Scientist: Which surface of the target does the binder cover?

Colleague: A mostly helical face of a DUF4296 domain-containing protein from Phaeodactylibacter sp., where nonpolar side chains lie among charged ones, plus a neighbouring loop. All structures and binding effects here are computed, not measured.

Scientist: The target sequence is: MHKWFLGFFVLLFLTIAACKPRPARLPIEEKQLISVLIDVHVAEAAVQGLRGHTKDSIINLYYEQICQIHGLERATFESAMESLREDPVRLEKLYNEVMKEMERREAAQE

The starting minibinder, our first reference, is: SFHRRPLGLYYVLIQKLAELTRRAAEEGLDYEEMYREFRDFWEEALDEDEELDEEEVREWFERKIRELQ

Predicted complex (target, then binder):
Amino acid sequence: MHKWFLGFFVLLFLTIAACKPRPARLPIEEKQLISVLIDVHVAEAAVQGLRGHTKDSIINLYYEQICQIHGLERATFESAMESLREDPVRLEKLYNEVMKEMERREAAQE
Amino acid sequence: SFHRRPLGLYYVLIQKLAELTRRAAEEGLDYEEMYREFRDFWEEALDEDEELDEEEVREWFERKIRELQ
């Protein structure tokens, strides 16, 4: 009886915390999206030269880490990436900002 | 998920398509010439372990051409 009530309260606490809406269904804010895309760009470069299942496995690990770092659910991340693939004007604009920011960071390292 | 191309690939493809569209207007490049140059560019942009899927390329090209016009 006590074990049942403790499990119920733990599950209830988890459901209460999960009931707060996450911005997972909202568009990613542009400043955060630029930071996400920088990490995506770096991850894509890091797996160049890998092949087959190894490449797929490692890039998916990078995507999980990117999601954890930015507080994004994987589904929200995937939806945003697909939305950019289908919106060439927005993809080009945001990726140009990514490239500018990376150049700024590289210059600042000196 | 399974056939996901790098996002950076789509970035350079969009830039190339804008270039070809401009050249078509200025130089009289026809649709099939634009497609062949675009396909060749896509093939050169692929990693060593990737192969060109011509059906994917043509579908993407046709869709994006309509969206940019």

Assuming a candidate with the binder mutations p.Phe2Met and p.Gly8Ser were built, would it be predicted to beat the reference?

Colleague: Probably not; they'd be about even. Ser8, in the first helix, keeps glycine's backbone hydrogen bond to target Glu44 and adds a side-chain bond. Loop position 2 makes no lasting contact either way. Binder Leu7 gains packing on target Met81, but losses elsewhere, including binder Glu48's salt bridge to target Arg51, may offset the gains.

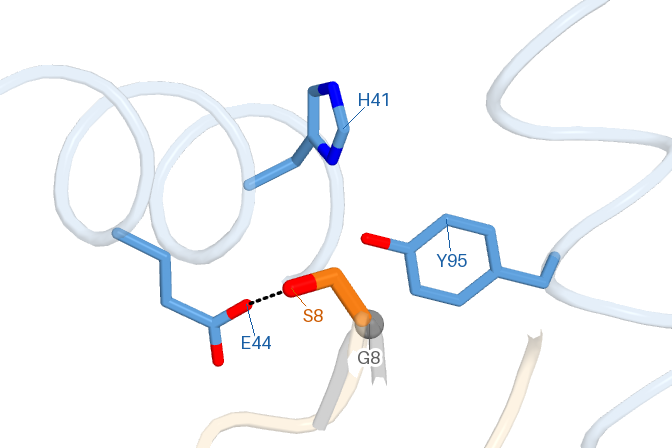
The p.Gly8Ser site, with the old side chain gray, the new one orange, and target His41, Glu44 and Tyr95 blue. Each close-up shows one of several predicted models, with close polar atoms joined by dashes; only those that persist from model to model count as bonds in the text.

Scientist: Compare p.Leu7Met plus p.Tyr11His with the reference: which is predicted to bind more tightly?

Colleague: The reference. In its first helix, Leu7 rests on target Leu84, Leu91 and Tyr95, while Tyr11 lies against target Glu92, Tyr95, Asn96 and Met99 and hydrogen-bonds to Asn96. The candidate has no reliable placement, perhaps because a more flexible chain and a smaller ring fit this patch less well.

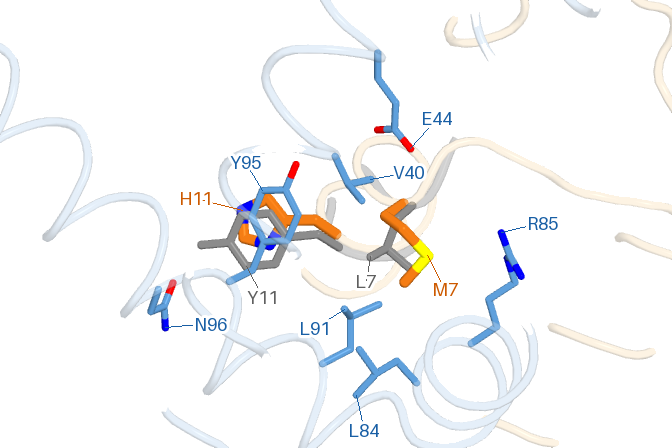
The p.Leu7Met and p.Tyr11His sites with target Leu84, Leu91, Tyr95 and Asn96.

Scientist: How do p.Tyr11Ala and p.Asp49Glu change predicted affinity?

Colleague: They probably lower it sharply, and the binding position becomes uncertain. Alanine removes Tyr11's ring and hydroxyl. Glutamate keeps the charge of loop residue Asp49, which touches target Arg51 and pairs with target Lys55, but extends its reach. Either could contribute.

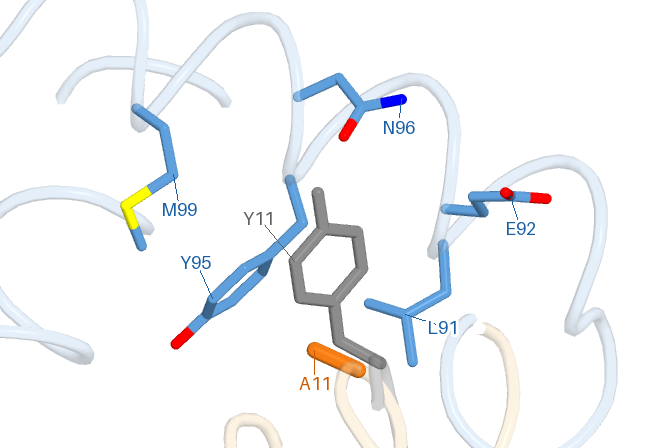
The p.Tyr11Ala site with target Glu92, Tyr95, Asn96 and Met99.

Scientist: Would p.Leu7Glu, p.Tyr10Ser and p.Glu67Arg be expected to beat the reference?

Colleague: Probably not; they'd fall far short, with no dependable pose. Charge at position 7 plausibly clashes with the target's leucines, and serine lacks the ring that Tyr10 lays against target Arg85. Glu67, in the third helix, only grazes target Glu86 and Pro88.

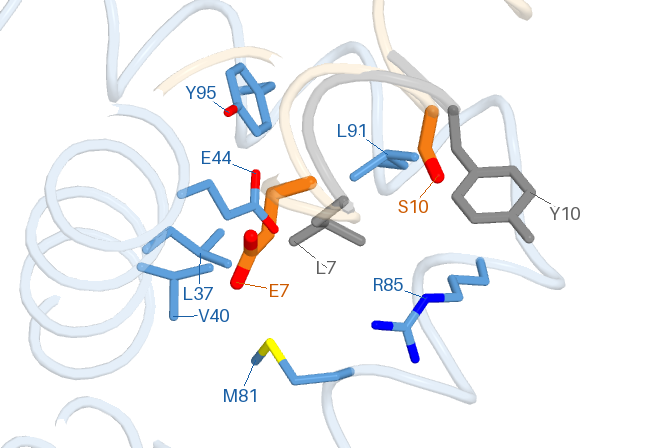
The p.Leu7Glu and p.Tyr10Ser sites, laid onto the reference pose, with target Glu44, Arg85 and Leu91.

Scientist: Which should bind more tightly, the reference or p.Tyr11Leu with p.Asp49Trp?

Colleague: The reference, by a wide predicted margin. Leucine cannot offer Tyr11's hydrogen bond to target Asn96, and tryptophan cannot form Asp49's salt bridge to target Lys55. The candidate's placement is unclear, so these explanations are inferences.

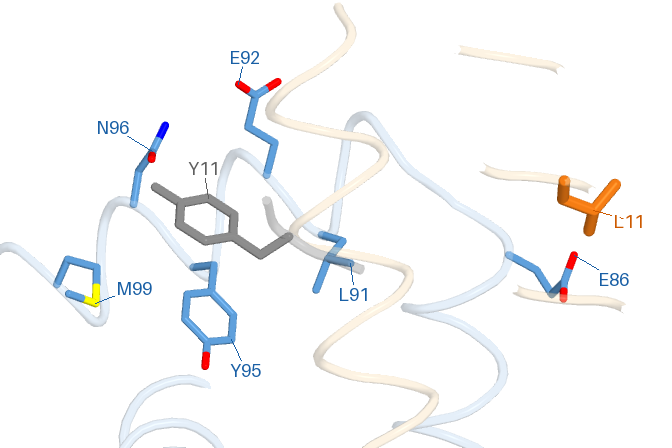
The p.Tyr11Leu site, laid onto the reference pose, with target Tyr95, Asn96 and Met99.

Scientist: What do p.Pro6Tyr, p.Tyr11Ser and p.Lys64Phe do to affinity?

Colleague: They are predicted to lower it, leaving no trustworthy pose. Pro6 sits against target Glu44 just before the first helix, and Lys64, in the third, against target Pro88. Both become aromatic, while position 11 keeps a hydroxyl on a side chain probably too short to stand in for tyrosine.

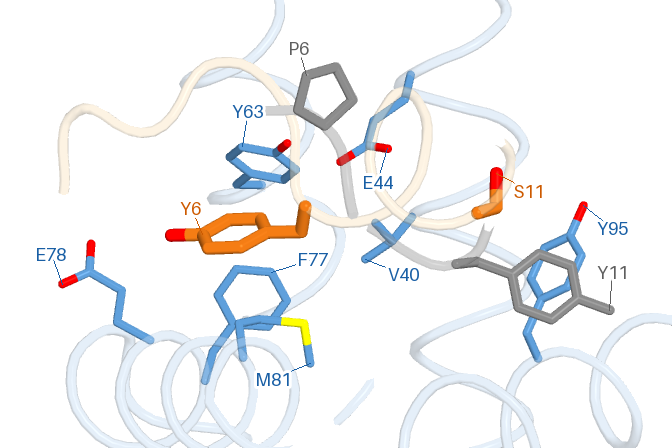
The p.Tyr11Ser and p.Pro6Tyr sites with target Glu44, Met81 and Tyr95.

Scientist: If p.Leu7Lys, p.Tyr11Phe and p.Lys64Tyr were combined, would the candidate beat the reference?

Colleague: Probably not; it is modelled as much weaker, and its position is unresolved. Phenylalanine keeps the ring but cannot hydrogen-bond to target Asn96. Lysine also brings charge to Leu7's nonpolar site, and the side chain by target Pro88 changes, so the hydroxyl's importance isn't isolated.

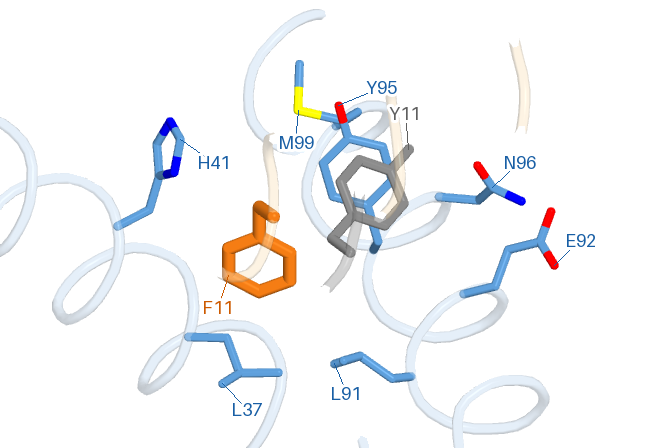
The p.Tyr11Phe site with target Glu92, Tyr95, Asn96 and Met99.

Scientist: Set p.Tyr11His and p.Glu67Lys against the reference: which binds more tightly?

Colleague: The reference is predicted to. Again no convincing pose emerges with histidine at 11, which may not span from target Glu92 to Met99 as tyrosine does. Glu67 has little contact to lose, though its charge reversal could matter too.

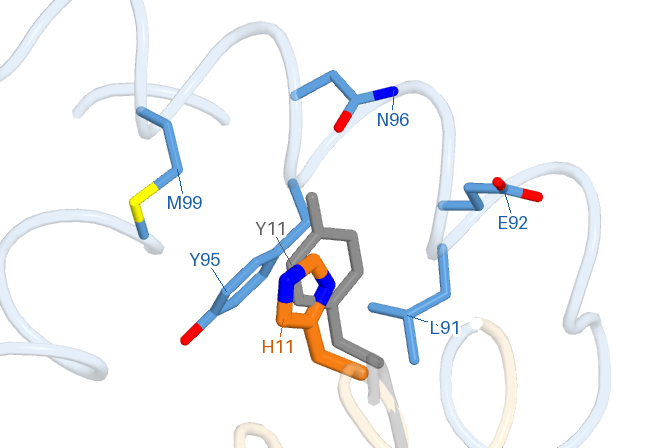
The p.Tyr11His site with target Glu92, Tyr95, Asn96 and Met99.

Scientist: How is affinity expected to respond to p.Arg4Asn, p.Tyr11Lys and p.Arg63Lys?

Colleague: With a steep drop, and no settled placement. Asparagine lacks the charge for loop residue Arg4's salt bridge to target Glu78, and lysine lacks Tyr11's flat packing surface. Replacing Arg63, the third helix's partner for target Glu86, at least preserves charge.

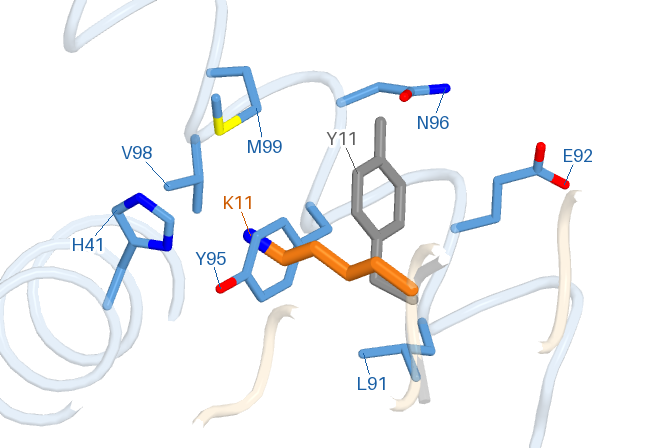
The p.Tyr11Lys site, laid onto the reference pose, with target Glu92, Tyr95 and Asn96.

Scientist: Would a candidate carrying p.Lys64His and p.Glu67Arg outdo the reference?

Colleague: Most likely, yes, by a large predicted margin, so it becomes the reference. His64 rests on target Pro88 as lysine did, and Arg67 only brushes it. Binder Asp47 gains packing on target Gln48 and a bond to target Gly49's backbone, while binder Tyr11 and Ile14 lose some packing. Removing a negative charge near target Glu86 may help, but the contacts don't explain so large a gain or separate the mutations.

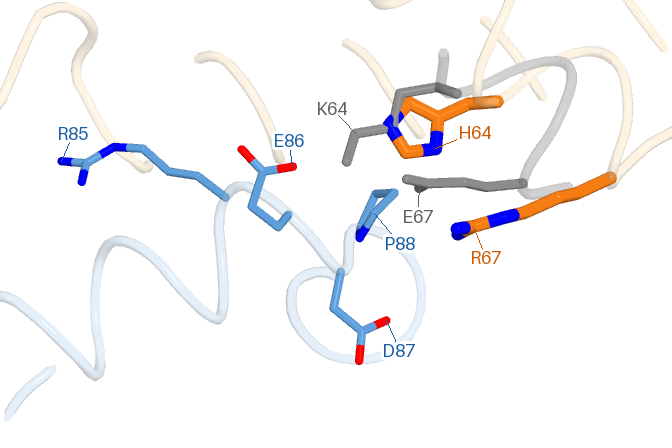
The p.Lys64His and p.Glu67Arg sites with target Glu86, Asp87 and Pro88.

Scientist: Between this reference and p.Arg5Lys with p.Asp47Ser, which is the tighter binder?

Colleague: The reference, in the predictions. Either side chain at loop position 5 just skims target Arg85. Ser47, however, gives up aspartate's contacts with target Gln48 and Gly49 and its salt bridge to Lys55. Binder Glu48 and Asp49 lose salt bridges too, suggesting the whole acidic loop loosens.

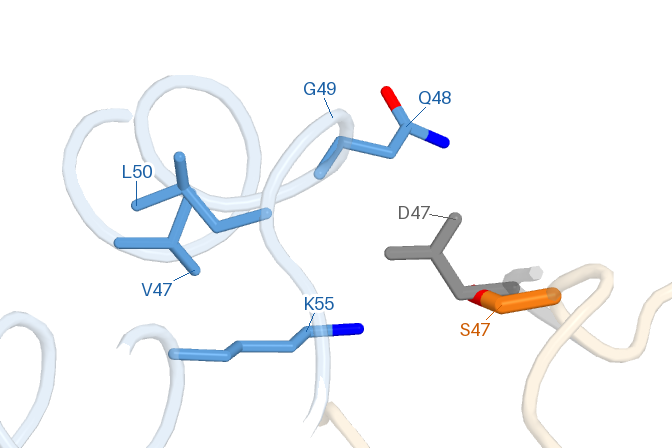
The p.Asp47Ser site with target Gln48, Gly49 and Lys55.

Scientist: How do p.Leu7Met, p.Asp47Glu and p.Asp49Ala affect computed affinity?

Colleague: They lower it greatly. Met7 retains leucine's contacts and also reaches target Val40, Met81 and Arg85. Glu47 keeps the salt bridge to target Lys55 but loses target Gln48 and Gly49. Ala49 hardly touches target Arg51 and loses aspartate's bonds to Lys55 and the Gly52 backbone. The loop losses seem the likelier cause, and extra packing doesn't rescue the candidate.

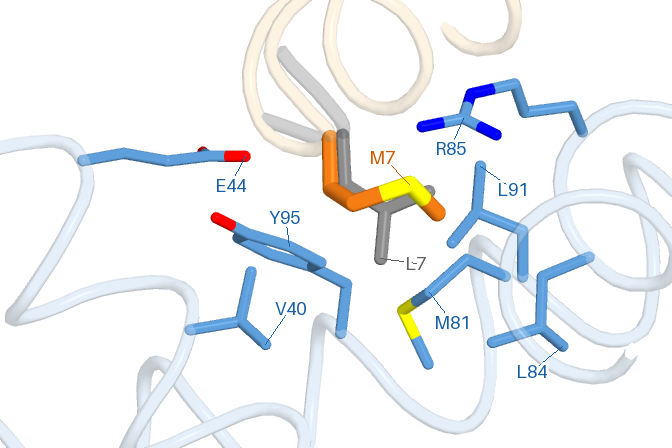
The p.Leu7Met site with target Val40, Met81, Leu84, Arg85 and Leu91.

Scientist: Suppose p.Arg5Gly, p.Gln15Arg and p.Arg63His were built together. Would that beat the reference?

Colleague: Probably not; predicted binding is far weaker, with no credible pose. In this reference, Arg5 only grazes target Arg85, first-helix Gln15 skims target Glu92 and Asn96, and binder Arg63 has no lasting partner. Such light contacts don't explain the drop, though glycine might slacken the opening loop.

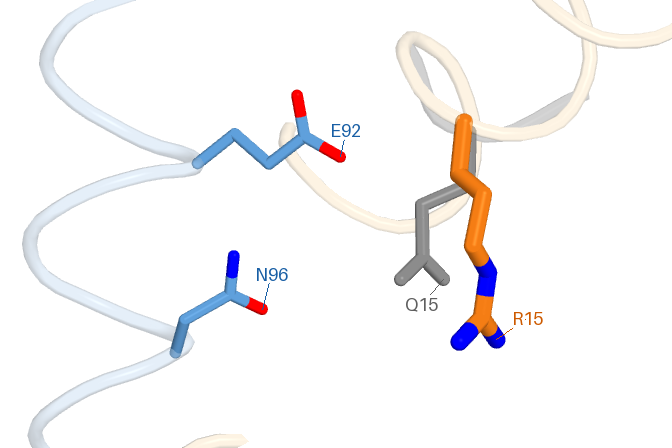
The p.Gln15Arg site, laid onto the reference pose, with target Glu92 and Asn96.

Scientist: Compare p.Leu7Glu, p.Tyr11Glu and p.Gln15Glu with the reference: which should hold more tightly?

Colleague: The reference, by far, in the model; the candidate cannot be placed with confidence. These mutations line one helix face with negative charge, replacing the packing of Leu7 and Tyr11 and plausibly repelling target Glu44 and Glu92.

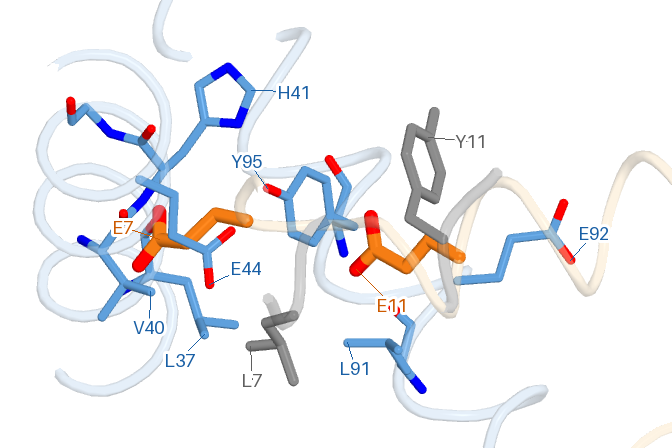
The p.Leu7Glu and p.Tyr11Glu sites, laid onto the reference pose, with target Glu44, Leu91, Glu92 and Tyr95.

Scientist: What happens to affinity with p.Phe2Tyr, p.Leu7Arg and p.Glu50Gln?

Colleague: It is expected to fall heavily, and the pose is uncertain. Arginine, like the other charged replacements, seems ill suited to Leu7's place against target Leu84 and Leu91. Glutamine also removes loop residue Glu50's salt bridge to target Lys55, while Phe2, resting on target Tyr63 in this reference, gains a hydroxyl.

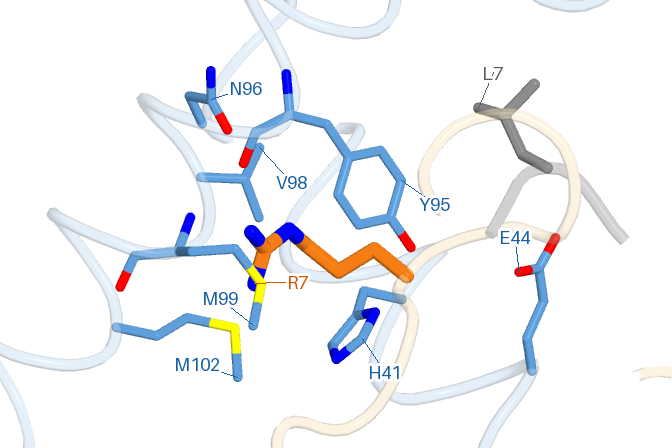
The p.Leu7Arg site, laid onto the reference pose, with target His41, Glu44 and Tyr95.

Scientist: Would p.Phe2Met, p.Gly8Ser and p.Tyr31Glu together be predicted to beat the reference?

Colleague: Most likely, yes, and this candidate becomes the reference. Ser8 again adds a side-chain bond to target Glu44, and binder Leu7 gains target Arg85. Met2 lets go of target Tyr63, and binder Asp49 loses its bond to target Gly52. Position 31, in the second helix, has no steady contact before or after. The first two mutations made no clear difference earlier, so Glu31 or the His64 and Arg67 background may matter.

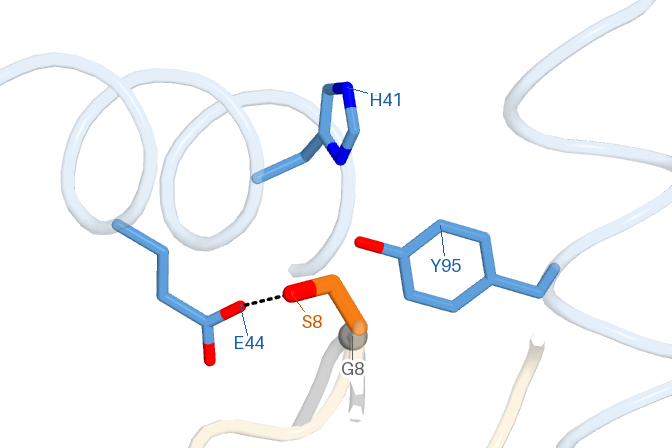
The p.Gly8Ser site with target His41, Glu44 and Tyr95.

Scientist: Which binds more tightly, that reference or p.His3Arg with p.Tyr11Glu and p.Asp47Tyr?

Colleague: The reference, by a large computed margin. Loop residue His3 only brushes target Asp56, but the other mutations remove Tyr11's ring from target Tyr95 and Met99, and Asp47's charge from target Lys55. Disturbing both patches may be why no firm pose appears.

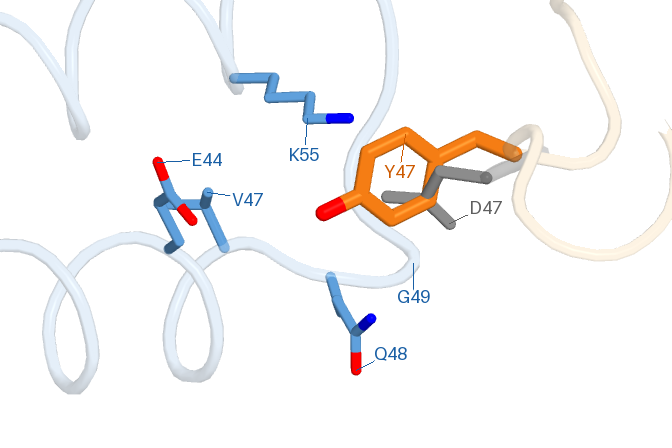
The p.Asp47Tyr site, laid onto the reference pose, with target Gln48, Gly49 and Lys55.

Scientist: How do p.Pro6Glu and p.Glu48Met shift predicted affinity?

Colleague: Steeply downward, leaving the placement in doubt. Glutamate replaces a rigid proline with a negative charge beside target Glu44, which could cost both shape and charge compatibility. Binder Glu48 only skims target Gly49 and Arg51, though methionine makes its loop less acidic.

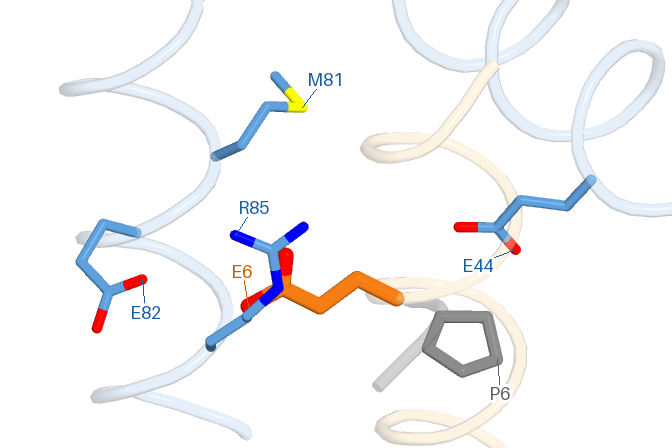
The p.Pro6Glu site, laid onto the reference pose, with target Glu44, Met81 and Arg85.

Scientist: Would p.Lys16Tyr, p.Glu48Tyr and p.Glu50Ala improve on the reference?

Colleague: Probably not; the prediction falls short. Tyr48 gains packing and a backbone hydrogen bond at target Gly49, and positions 16 and 50 have no steady contact either way. But binder Arg4 loses target Glu78, binder Leu7 loses target Leu91, and binder Asp47 loses target Gln48. Those losses may outweigh the new bond.

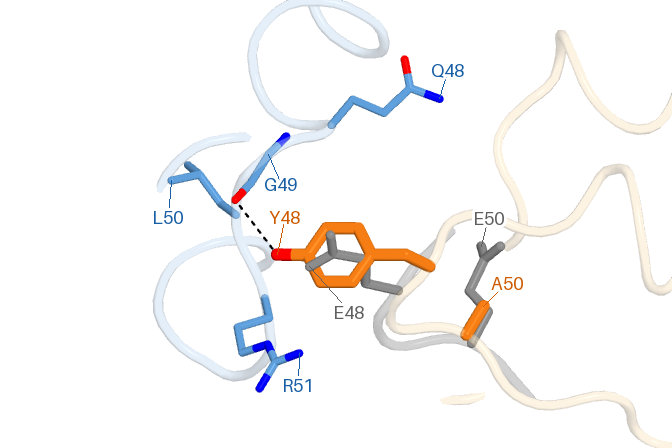
The p.Glu48Tyr and p.Glu50Ala sites with target Gln48, Gly49 and Arg51.

Scientist: Which design is best overall?

Colleague: The one carrying p.Phe2Met, p.Gly8Ser, p.Tyr31Glu, p.Lys64His and p.Glu67Arg, with a confidently modelled interface and far stronger predicted binding than the start: SMHRRPLSLYYVLIQKLAELTRRAAEEGLDEEEMYREFRDFWEEALDEDEELDEEEVREWFERHIRRLQ

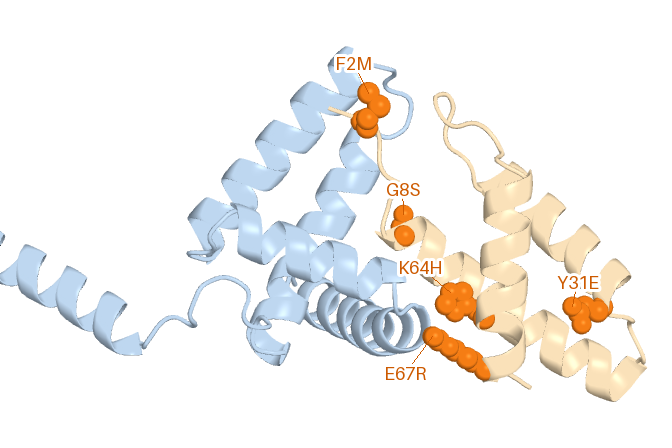
The final complex, with the target pale blue, the binder pale orange and side chains that differ from the start as orange spheres.

Scientist: So what does this target want from a binder?

Colleague: The predictions favor a first helix with nonpolar Leu7 against target Leu91, and Tyr11 covering target Glu92, Tyr95 and Met99 while bonding to Asn96. Binder Tyr10 and Ile14 extend the packing to target Arg85 and Pro88. Target Glu44 is met by the binder's rigid Pro6, backbone hydrogen bonds and small, polar Ser8, and target Glu78 by the binder's positive Arg4.

They also favor short acidic side chains at binder positions 47 and 49 for target Lys55 and its adjoining loop, and His64 with Arg67 near target Pro88, where binder Trp60 also packs. They disfavor charge at position 7, replacing Tyr11, acid at position 6 and stripping the acidic loop. Since every candidate combines mutations, these preferences are inferred from patterns, and added contacts alone don't guarantee better predicted binding.